Mutations in an antibody Fv against a bacterial carrier domain-containing protein

Target, a bacterial carrier domain-containing protein or one domain of it: MDIKEKLAALEDMMELDAGTLTPETLLSDIEEWDSLSALSYVVMMKDDFGKKVTGDVVRGFKTVKDIMDTME

Starting antibody Fv: VH: EVQLVQSGAEVKKPGESLKISCKGSGYTFEDYLIGWVRQMPGKGLEWMGDIVPLTGFITYSEKFKVQVTISADKSISTAYLQWSSLKASDTAMYYCARAGDGSYRTIYGPLDYWGQGTLVTVSS VL: DIVMTQTPLSLSVTPGQPASISCRSSQSLLRSDGGNYLHWYLQKPGQSPQLLIYKASDRFSGVPDRFSGSGSGTDFTLKISRVEAEDVGVYYCSQNKRSPRTFGQGTKVEIK

The predicted pose of the binder on its target:
């Protein structure tokens, strides 16, 4: 996935309009980054990337880029 | 069979601490959101907050954010609701519930299975 | 927070007659997947709440087909085609489109 595709996938997951997120966006500034979004991310990583993401990894995310860097 | 079994009824005095539990069985506990719902006597349902045990994310209703602590111990399939200092106004029935739709991993699911409730009575 | 408003708050029904409960949300409950994240629960006297209908119209496992849900966006309806004695209790609508989850005030259904 390229950068635009990763951003679009995260915007869809959080129900945000296209163009809302940048890699530098702080997750703490996103109300839509919540327990449901985090679960959606874990499922996406398993289903789309074949990766099991741990709670420690998810708790360590600070920016959108931190999430995007795992989406490979 | 999916089950959520809560700890027993509690009678407490104002200022005392309390931790109640919700133990899940019959499914992969850590994969499902567990929420806590308060029902004051004769009143409706109020969502207090939830936890996803797999990720450790906790979401609180703004009303309850500073009044309770939500936690989980996935090694024993148990979620917790805790007060550091109870008030008489905390007298209520407290339910835990799992998010899902009868399948194993439903993102944004309804509260499909509920615990039996824990009655907490706080009186001076 | 998304406010959920139910009408009526109380309903008295002759056995065998239909019943209808309305639920309105302060914001659309429709997500990009096309689903409406509105759910209906029943709390029978002395019992825990139980799921009846999820995503506006899908019956949960074991729920009789006399219960049906409809609606989209901000306006939703729960219908009971023929009310039975076991249907007595308080019905709640709830949303989980956005955190925090919220509930309607409840509709108490009684038998005349």
């Amino acid at each position: 996935m390229d950068i635009k595709e990763k951003l679009a996938a995260l915007e869809d997951m959080m129900e945000l309009d296209a163009g809302t997120l940048t890699p530098e966006t702080l997750l703490s500034d996103i109300e839509e980054w919540d327990s449901l979004s985090a679960l959606s991310y874990v499922v996406m990583m398993k289903d789309d990337f074949g990766k099991k993401v741990t709670g420690d990894v998810v708790r360590g995310f600070k920016t959108v880029k931190d999430i995007m860097d795992t989406m490979e | 069979e999916v089950q959520l079994v809560q700890s027993g009824a509690e009678v407490k005095k104002p200022g005392e601490s309390l931790k109640i539990s919700c133990k899940g069985s019959g499914y992969t506990f850590e994969d499902y959101l567990i929420g806590w719902v308060r029902q004051m006597p004769g009143k409706g349902l109020e969502w207090m907050g939830d936890i996803v045990p797999l990720t450790g994310f906790i979401t609180y209703s703004e009303k309850f954010k500073v009044q309770v602590t939500i936690s989980a111990d996935k090694s024993i399939s148990t979620a917790y609701l805790q007060w550091s200092s109870l008030k008489a106004s905390d007298t209520a029935m407290y339910y835990c519930a799992r998010a899902g739709d009868g399948s194993y991993r439903t993102i944004y699911g309804p509260l499909d299975y509920w615990g039996q409730g824990t009655l907490v009575t706080v009186s001076s | 927070d998304i406010v959920m408003t139910q009408t009526p708050l109380s309903l008295s029904v002759t056995p065998g007659q239909p019943a209808s409960i309305s639920c309105r949300s302060s914001q659309s409950l429709l997500r990009s997947d096309g689903g409406n994240y509105l759910h209906w629960y029943l709390q029978k006297p002395g019992q825990s709440p139980q799921l009846l209908i999820y995503k506006a119209s899908d019956r949960f496992s074991g729920v009789p087909d006399r219960f049906s849900g409809s609606g989209s966006g901000t306006d939703f309806t729960l219908k009971i085609s023929r009310v039975e004695a076991e249907d007595v209790g308080v019905y709640y609508c709830s949303q989980n489109k956005r955190s925090p989850r919220t509930f309607g005030q409840g509709t108490k259904v009684e038998i005349k």

The site comprised target helix residues D12, M14, S35, L36, A38, L39, S40, V42, V43, K46, G55, V58 and R59, and loop residues E15, E32 to D34 and K52 to T54. Target residues carry no prefix, while H: and L: mark the binder's heavy and light chains, each numbered sequentially. All structures and outcomes here were predicted by computation, and none was measured.

(1) H:D31→I and H:L33→M altered CDR-H1 of the starting design, which had no reliable placement on the target. The candidate came out behind in the prediction. It too was unplaced, so no contact explained the result.

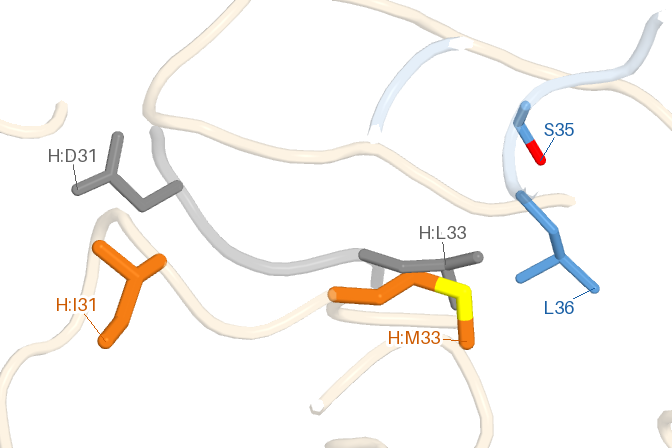
H:D31→I and H:L33→M near target S35 and L36, with old side chains gray, new ones orange and target residues blue. The close-ups each come from a single predicted structure, whose polar contacts are dashed; a bond that most other predictions lack is treated as absent in the text.

(2) L:S99→K put a long cationic side chain in CDR-L3, where the serine had no assignable partner. The predicted effect was negative, and the binding mode remained uncertain.

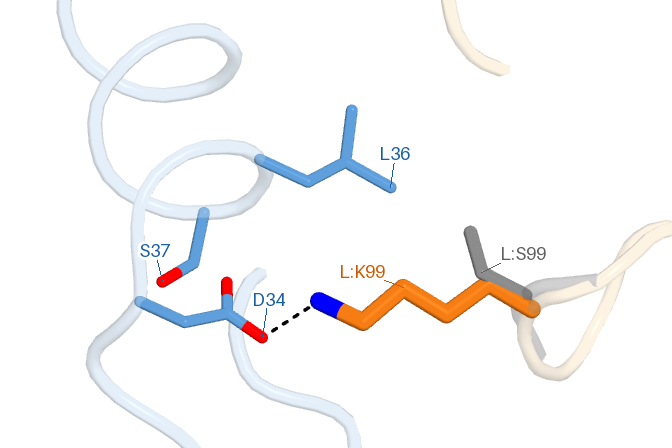
L:S99→K near target D34, L36 and S37, with the old binder overlaid on the new pose.

(3) H:V52→N and H:T55→H replaced two β-branched CDR-H2 residues whose contacts were likewise unknown. This was a poorer predicted binder, again without a dependable pose. The starting design remained the incumbent.

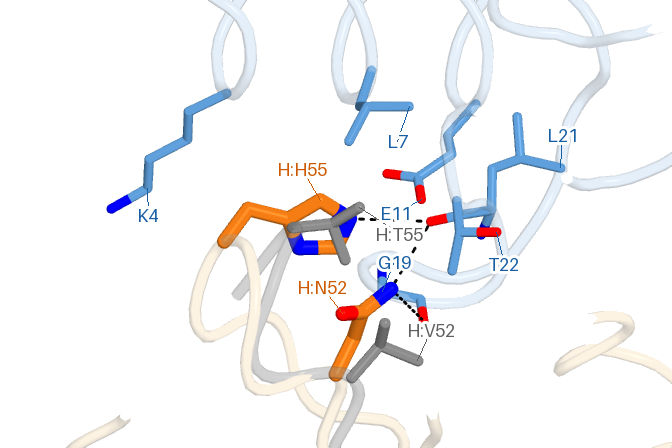
H:V52→N and H:T55→H near target K4, L7, E11 and L21, with the old binder overlaid on the new pose.

(4) H:T55→V exchanged a hydroxyl for a methyl, and H:G102→Y added a ring to CDR-H3; neither old residue had defined contacts. A predicted gain made this the incumbent. The Fv now had a clear placement, with H:V55 against V42, G55 and V58 and its backbone hydrogen-bonded to R59. H:Y102 found no lasting partner. Valine's fit to the nonpolar patch seemed the likelier cause, although the mutations were not separated.

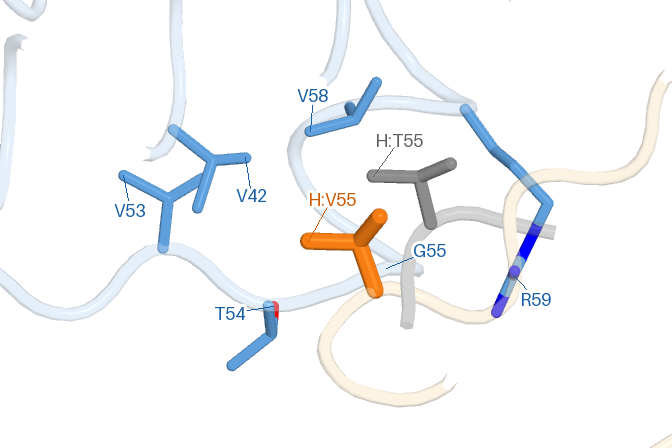
H:T55→V with target V42, G55, V58 and R59.

(5) H:V55→F enlarged the residue on that patch, while H:F57→R replaced a ring lying against D34, S35 and A38. The predicted loss was large. No reliable pose survived, perhaps because the patch was crowded, the ring's packing was lost, or both.

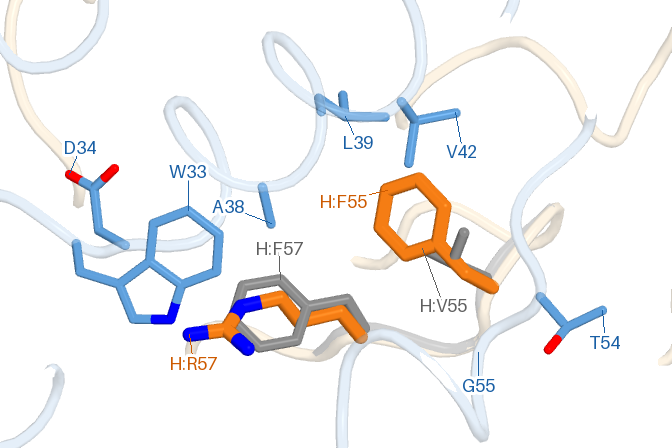
H:V55→F and H:F57→R, overlaid on the earlier pose, near target D34, A38, V42 and G55.

(6) H:D31→T changed a residue without a stable contact, and H:R105→W one that grazed S40, V43 and M44. The pair was inferior by the score. Threonine brushed L39 and tryptophan rested on V43, contacts that did not account for the loss.

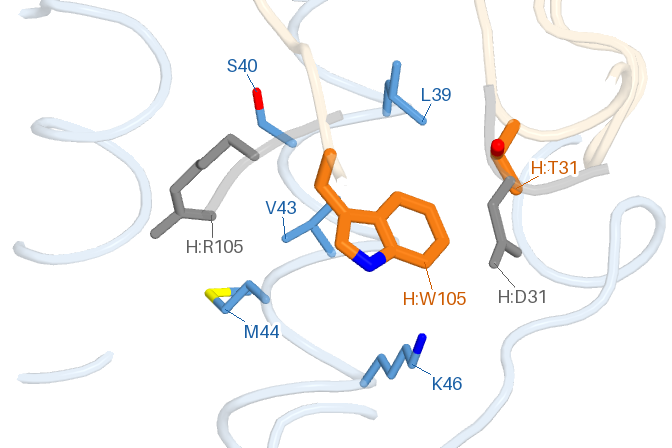
H:D31→T and H:R105→W with target L39, S40, V43 and M44.

(7) H:E30→D shortened an acidic side chain that just reached K52. The prediction was essentially unchanged, and the incumbent stayed. Aspartate lost the contact, which had probably contributed little.

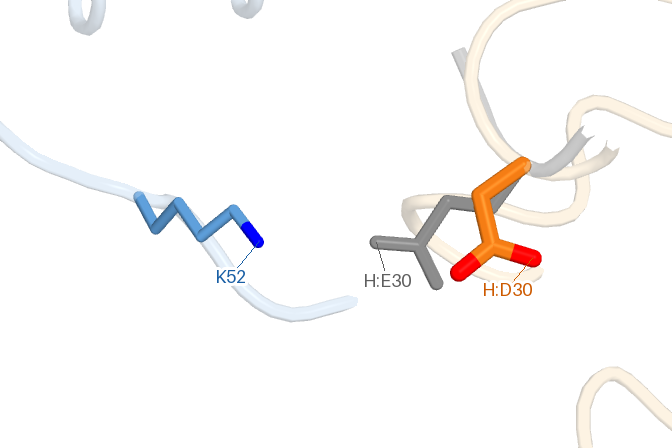
H:E30→D with target K52.

(8) In CDR-H3, H:T106→K changed a residue with no regular partner, and H:I107→L one that lay against L36, L39 and S40. The candidate came out about level and was not retained. Lysine stayed unengaged, while leucine kept L39 and S40, apparently enough in this setting.

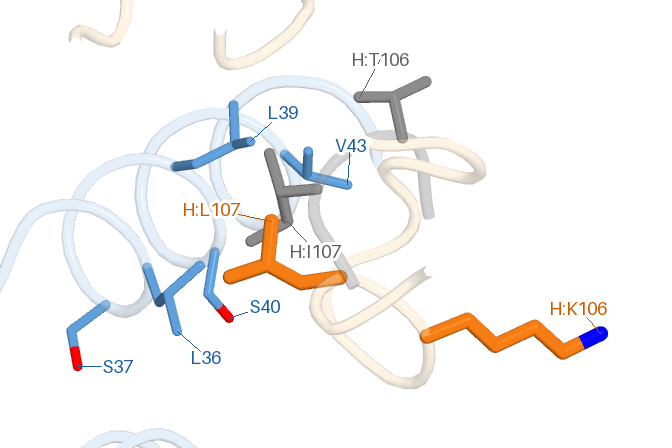
H:T106→K and H:I107→L with target L36, L39 and S40.

(9) H:F57→Y added a hydroxyl to the ring covering D34, S35 and A38. The predicted effect was negative. Tyrosine covered the same residues, so the contacts gave no explanation; the cost of stripping water from the hydroxyl was one possibility.

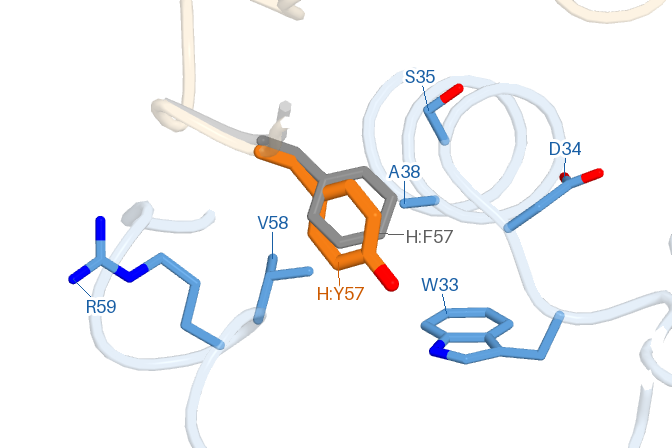
H:F57→Y with target W33, D34, S35 and A38.

(10) H:Y108→D removed a ring that skimmed M13 and L36, and L:R31→H replaced a CDR-L1 arginine salt-bridged to E15. The candidate fell far behind in the prediction, and its placement became uncertain. Losing a cation and adding an acid plausibly suited this acidic edge of the site poorly, though neither change was tested alone.

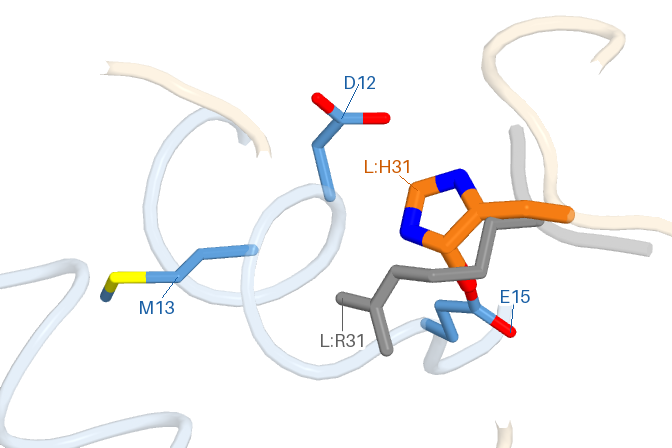
L:R31→H with target D12, M13 and E15.

(11) H:L54→E replaced a leucine in marginal contact with V42, K52 and G55, while H:R105→G removed the arginine grazing S40, V43 and M44. The predicted gain was large, and both were carried forward. H:E54 formed a salt bridge with K52, whereas H:G105 held no contact. Charge pairing offered a likely reason, but shedding a bulky, underused arginine may also have helped.

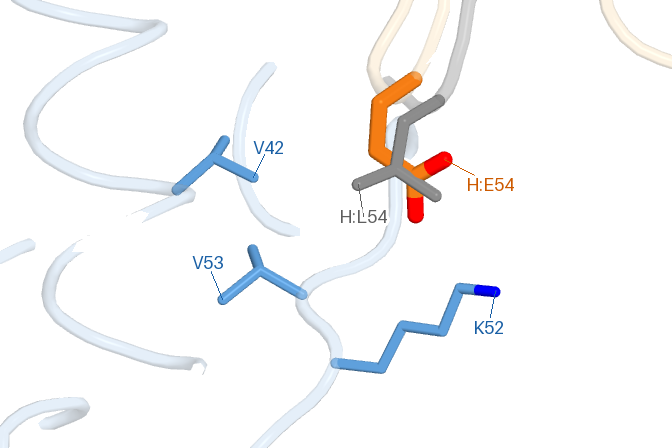
H:L54→E with target V42, K52 and V53.

(12) H:E54→F put a ring in place of the partner of K52, and H:I107→L reshaped the residue on L39 and S40. The result was a much poorer predicted binder. Phenylalanine lay against V42 and K52 without pairing the charge, and leucine kept only S40. Packing of H:L33 with S35 and H:V55 with G55 disappeared, as did a hydrogen bond from H:Y108 to the M13 backbone. Since leucine had been tolerated in candidate 8, the missing salt bridge was the stronger suspect.

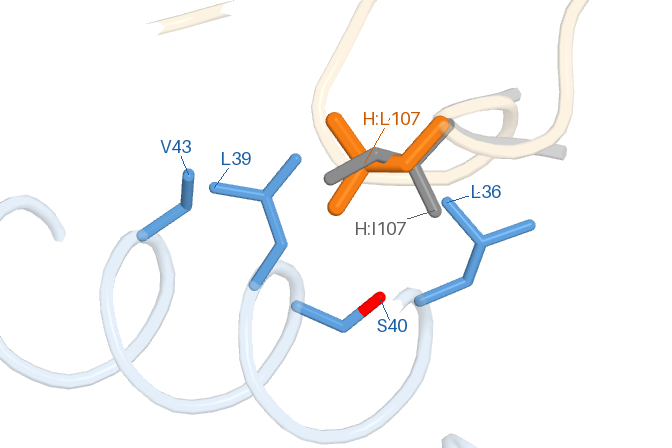
H:I107→L with target L36, L39, S40 and V43.

(13) H:F57→Y altered the ring on W33, D34, S35 and A38, and H:I107→Y enlarged the residue on L39 and S40. A predicted loss followed. H:Y57 traded W33 for V58, and H:Y107 added V43. New hydrogen bonds joined H:T59 to S35 and L:R31 to M14, but those from H:Y108 to M13 and L:S32 to E15 vanished. Tyrosine at H:57 may again have been a liability.

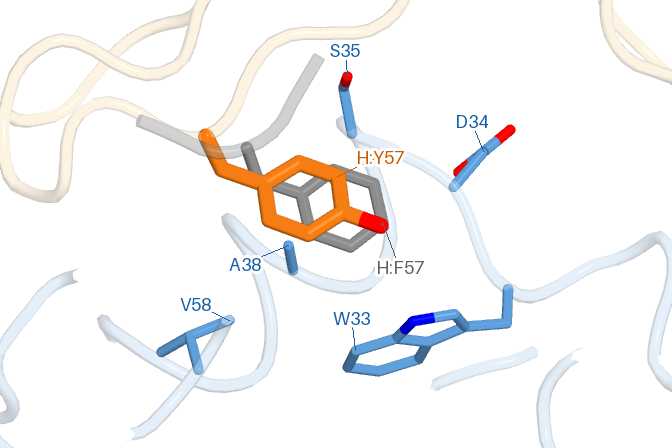
H:F57→Y with target W33, D34, S35, A38 and V58.

(14) L:Y37→S trimmed a CDR-L1 residue that had no persistent contact with the target. It came out ahead in the prediction and became the incumbent. Serine made no contact either, while H:I107 lost S40 and H:Y108 lost M13 and L36. The contacts left the gain unexplained, suggesting an indirect effect.

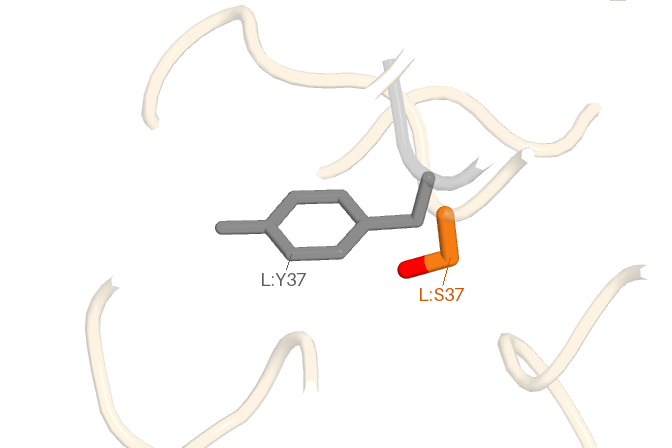
L:Y37→S, with no target residue near enough to draw.

(15) H:D31→G removed an aspartate by then salt-bridged to K46, and H:L111→F enlarged a CDR-H3 residue with no target partner. The candidate was superior by the score, and both mutations were kept. Glycine brushed L39, phenylalanine stayed unengaged, and the H:T59 backbone gained a hydrogen bond to S35. Either mutation might have adjusted how the loops sat.

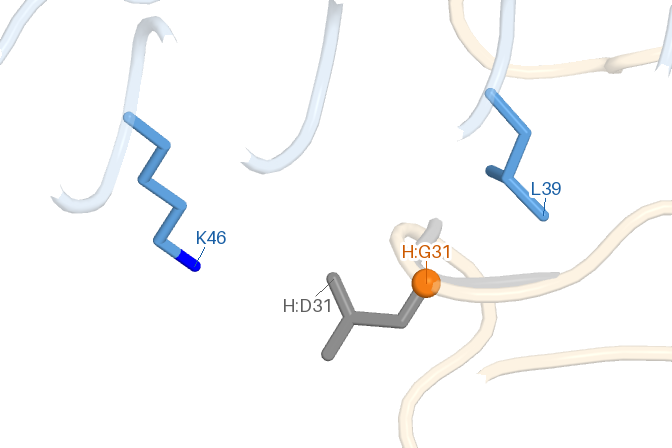
H:D31→G with target L39 and K46.

(16) H:I58→Q changed a residue at the fringe of S35, and H:T59→N one hydrogen-bonded to both that serine's backbone and its hydroxyl. The predicted effect was negative. Glutamine still only grazed S35, asparagine merely brushed D34 and S35, and H:L33 lost L39. The broken hydrogen bonds were the probable cost.

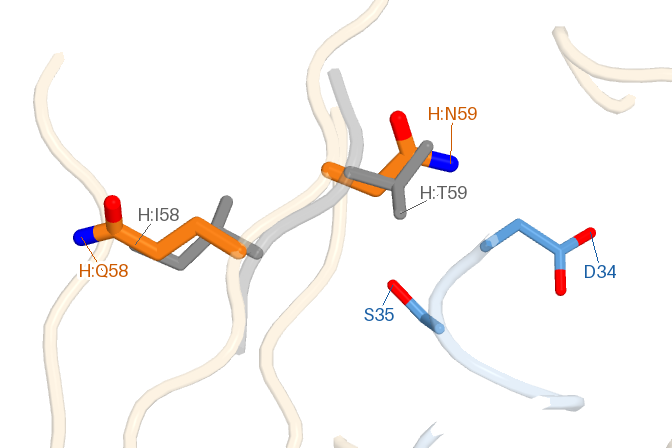
H:I58→Q and H:T59→N with target D34 and S35.

(17) H:V55→T and H:F57→N made two packing residues polar: the valine on V42, V53, G55 and V58, and the ring on W33, D34, S35 and A38. The predicted loss was large. Threonine kept only V58 and added a backbone hydrogen bond to R59; asparagine kept S35 and A38, with a backbone bond to S35. H:L33 lost L39, and the bridge from H:E54 to K52 broke. Reduced nonpolar packing had probably loosened CDR-H2.

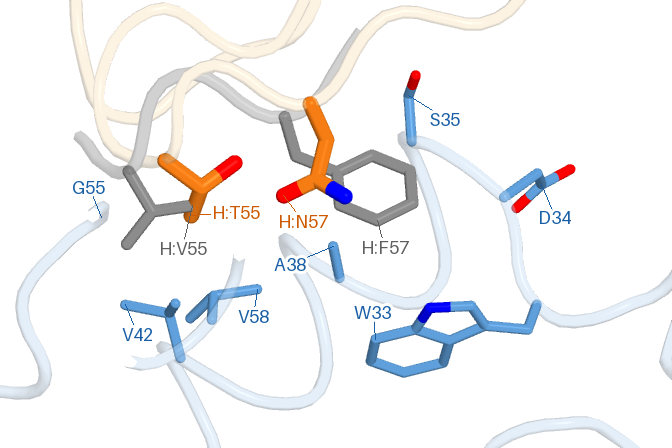
H:V55→T and H:F57→N with target W33, S35, A38, V42 and V58.

The best design was candidate 15, a far better predicted binder than the start, with a confidently modelled interface. It carried H:D31→G, H:L54→E, H:T55→V, H:G102→Y, H:R105→G, H:L111→F and L:Y37→S.

Final sequence: VH: EVQLVQSGAEVKKPGESLKISCKGSGYTFEGYLIGWVRQMPGKGLEWMGDIVPEVGFITYSEKFKVQVTISADKSISTAYLQWSSLKASDTAMYYCARAGDYSYGTIYGPFDYWGQGTLVTVSS VL: DIVMTQTPLSLSVTPGQPASISCRSSQSLLRSDGGNSLHWYLQKPGQSPQLLIYKASDRFSGVPDRFSGSGSGTDFTLKISRVEAEDVGVYYCSQNKRSPRTFGQGTKVEIK

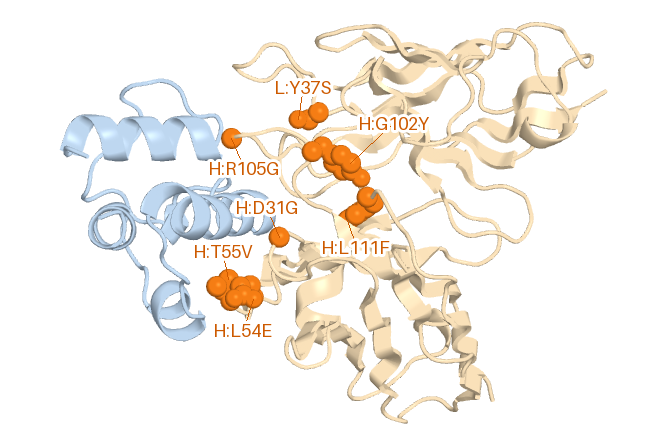
The final complex, with the target pale blue, the binder pale orange and side chains differing from the start as orange spheres.

The predictions favored a nonpolar center bordered by complementary charges. CDR-H2 carried much of it: a compact valine at H:55 against V42 and V58, phenylalanine at H:57 over W33 and A38, and H:T59 and H:D50 hydrogen-bonded to S35. Aliphatic H:L33, H:V52 and H:I107 surrounded L39. At the rim, acidic H:E54 and H:E30 paired with K52 and K46, while basic L:R31 and L:R98 paired with E15 and E32. L:S32 and L:K97 also engaged E15.

Small residues at H:31, H:105 and L:37 accompanied predicted gains, though only the last was isolated. The predictions disfavored tyrosine at H:57 and, on the evidence of paired mutations, polar or bulky residues at H:55, other polar replacements at H:57, and loss of the partners of S35, K52 or E15.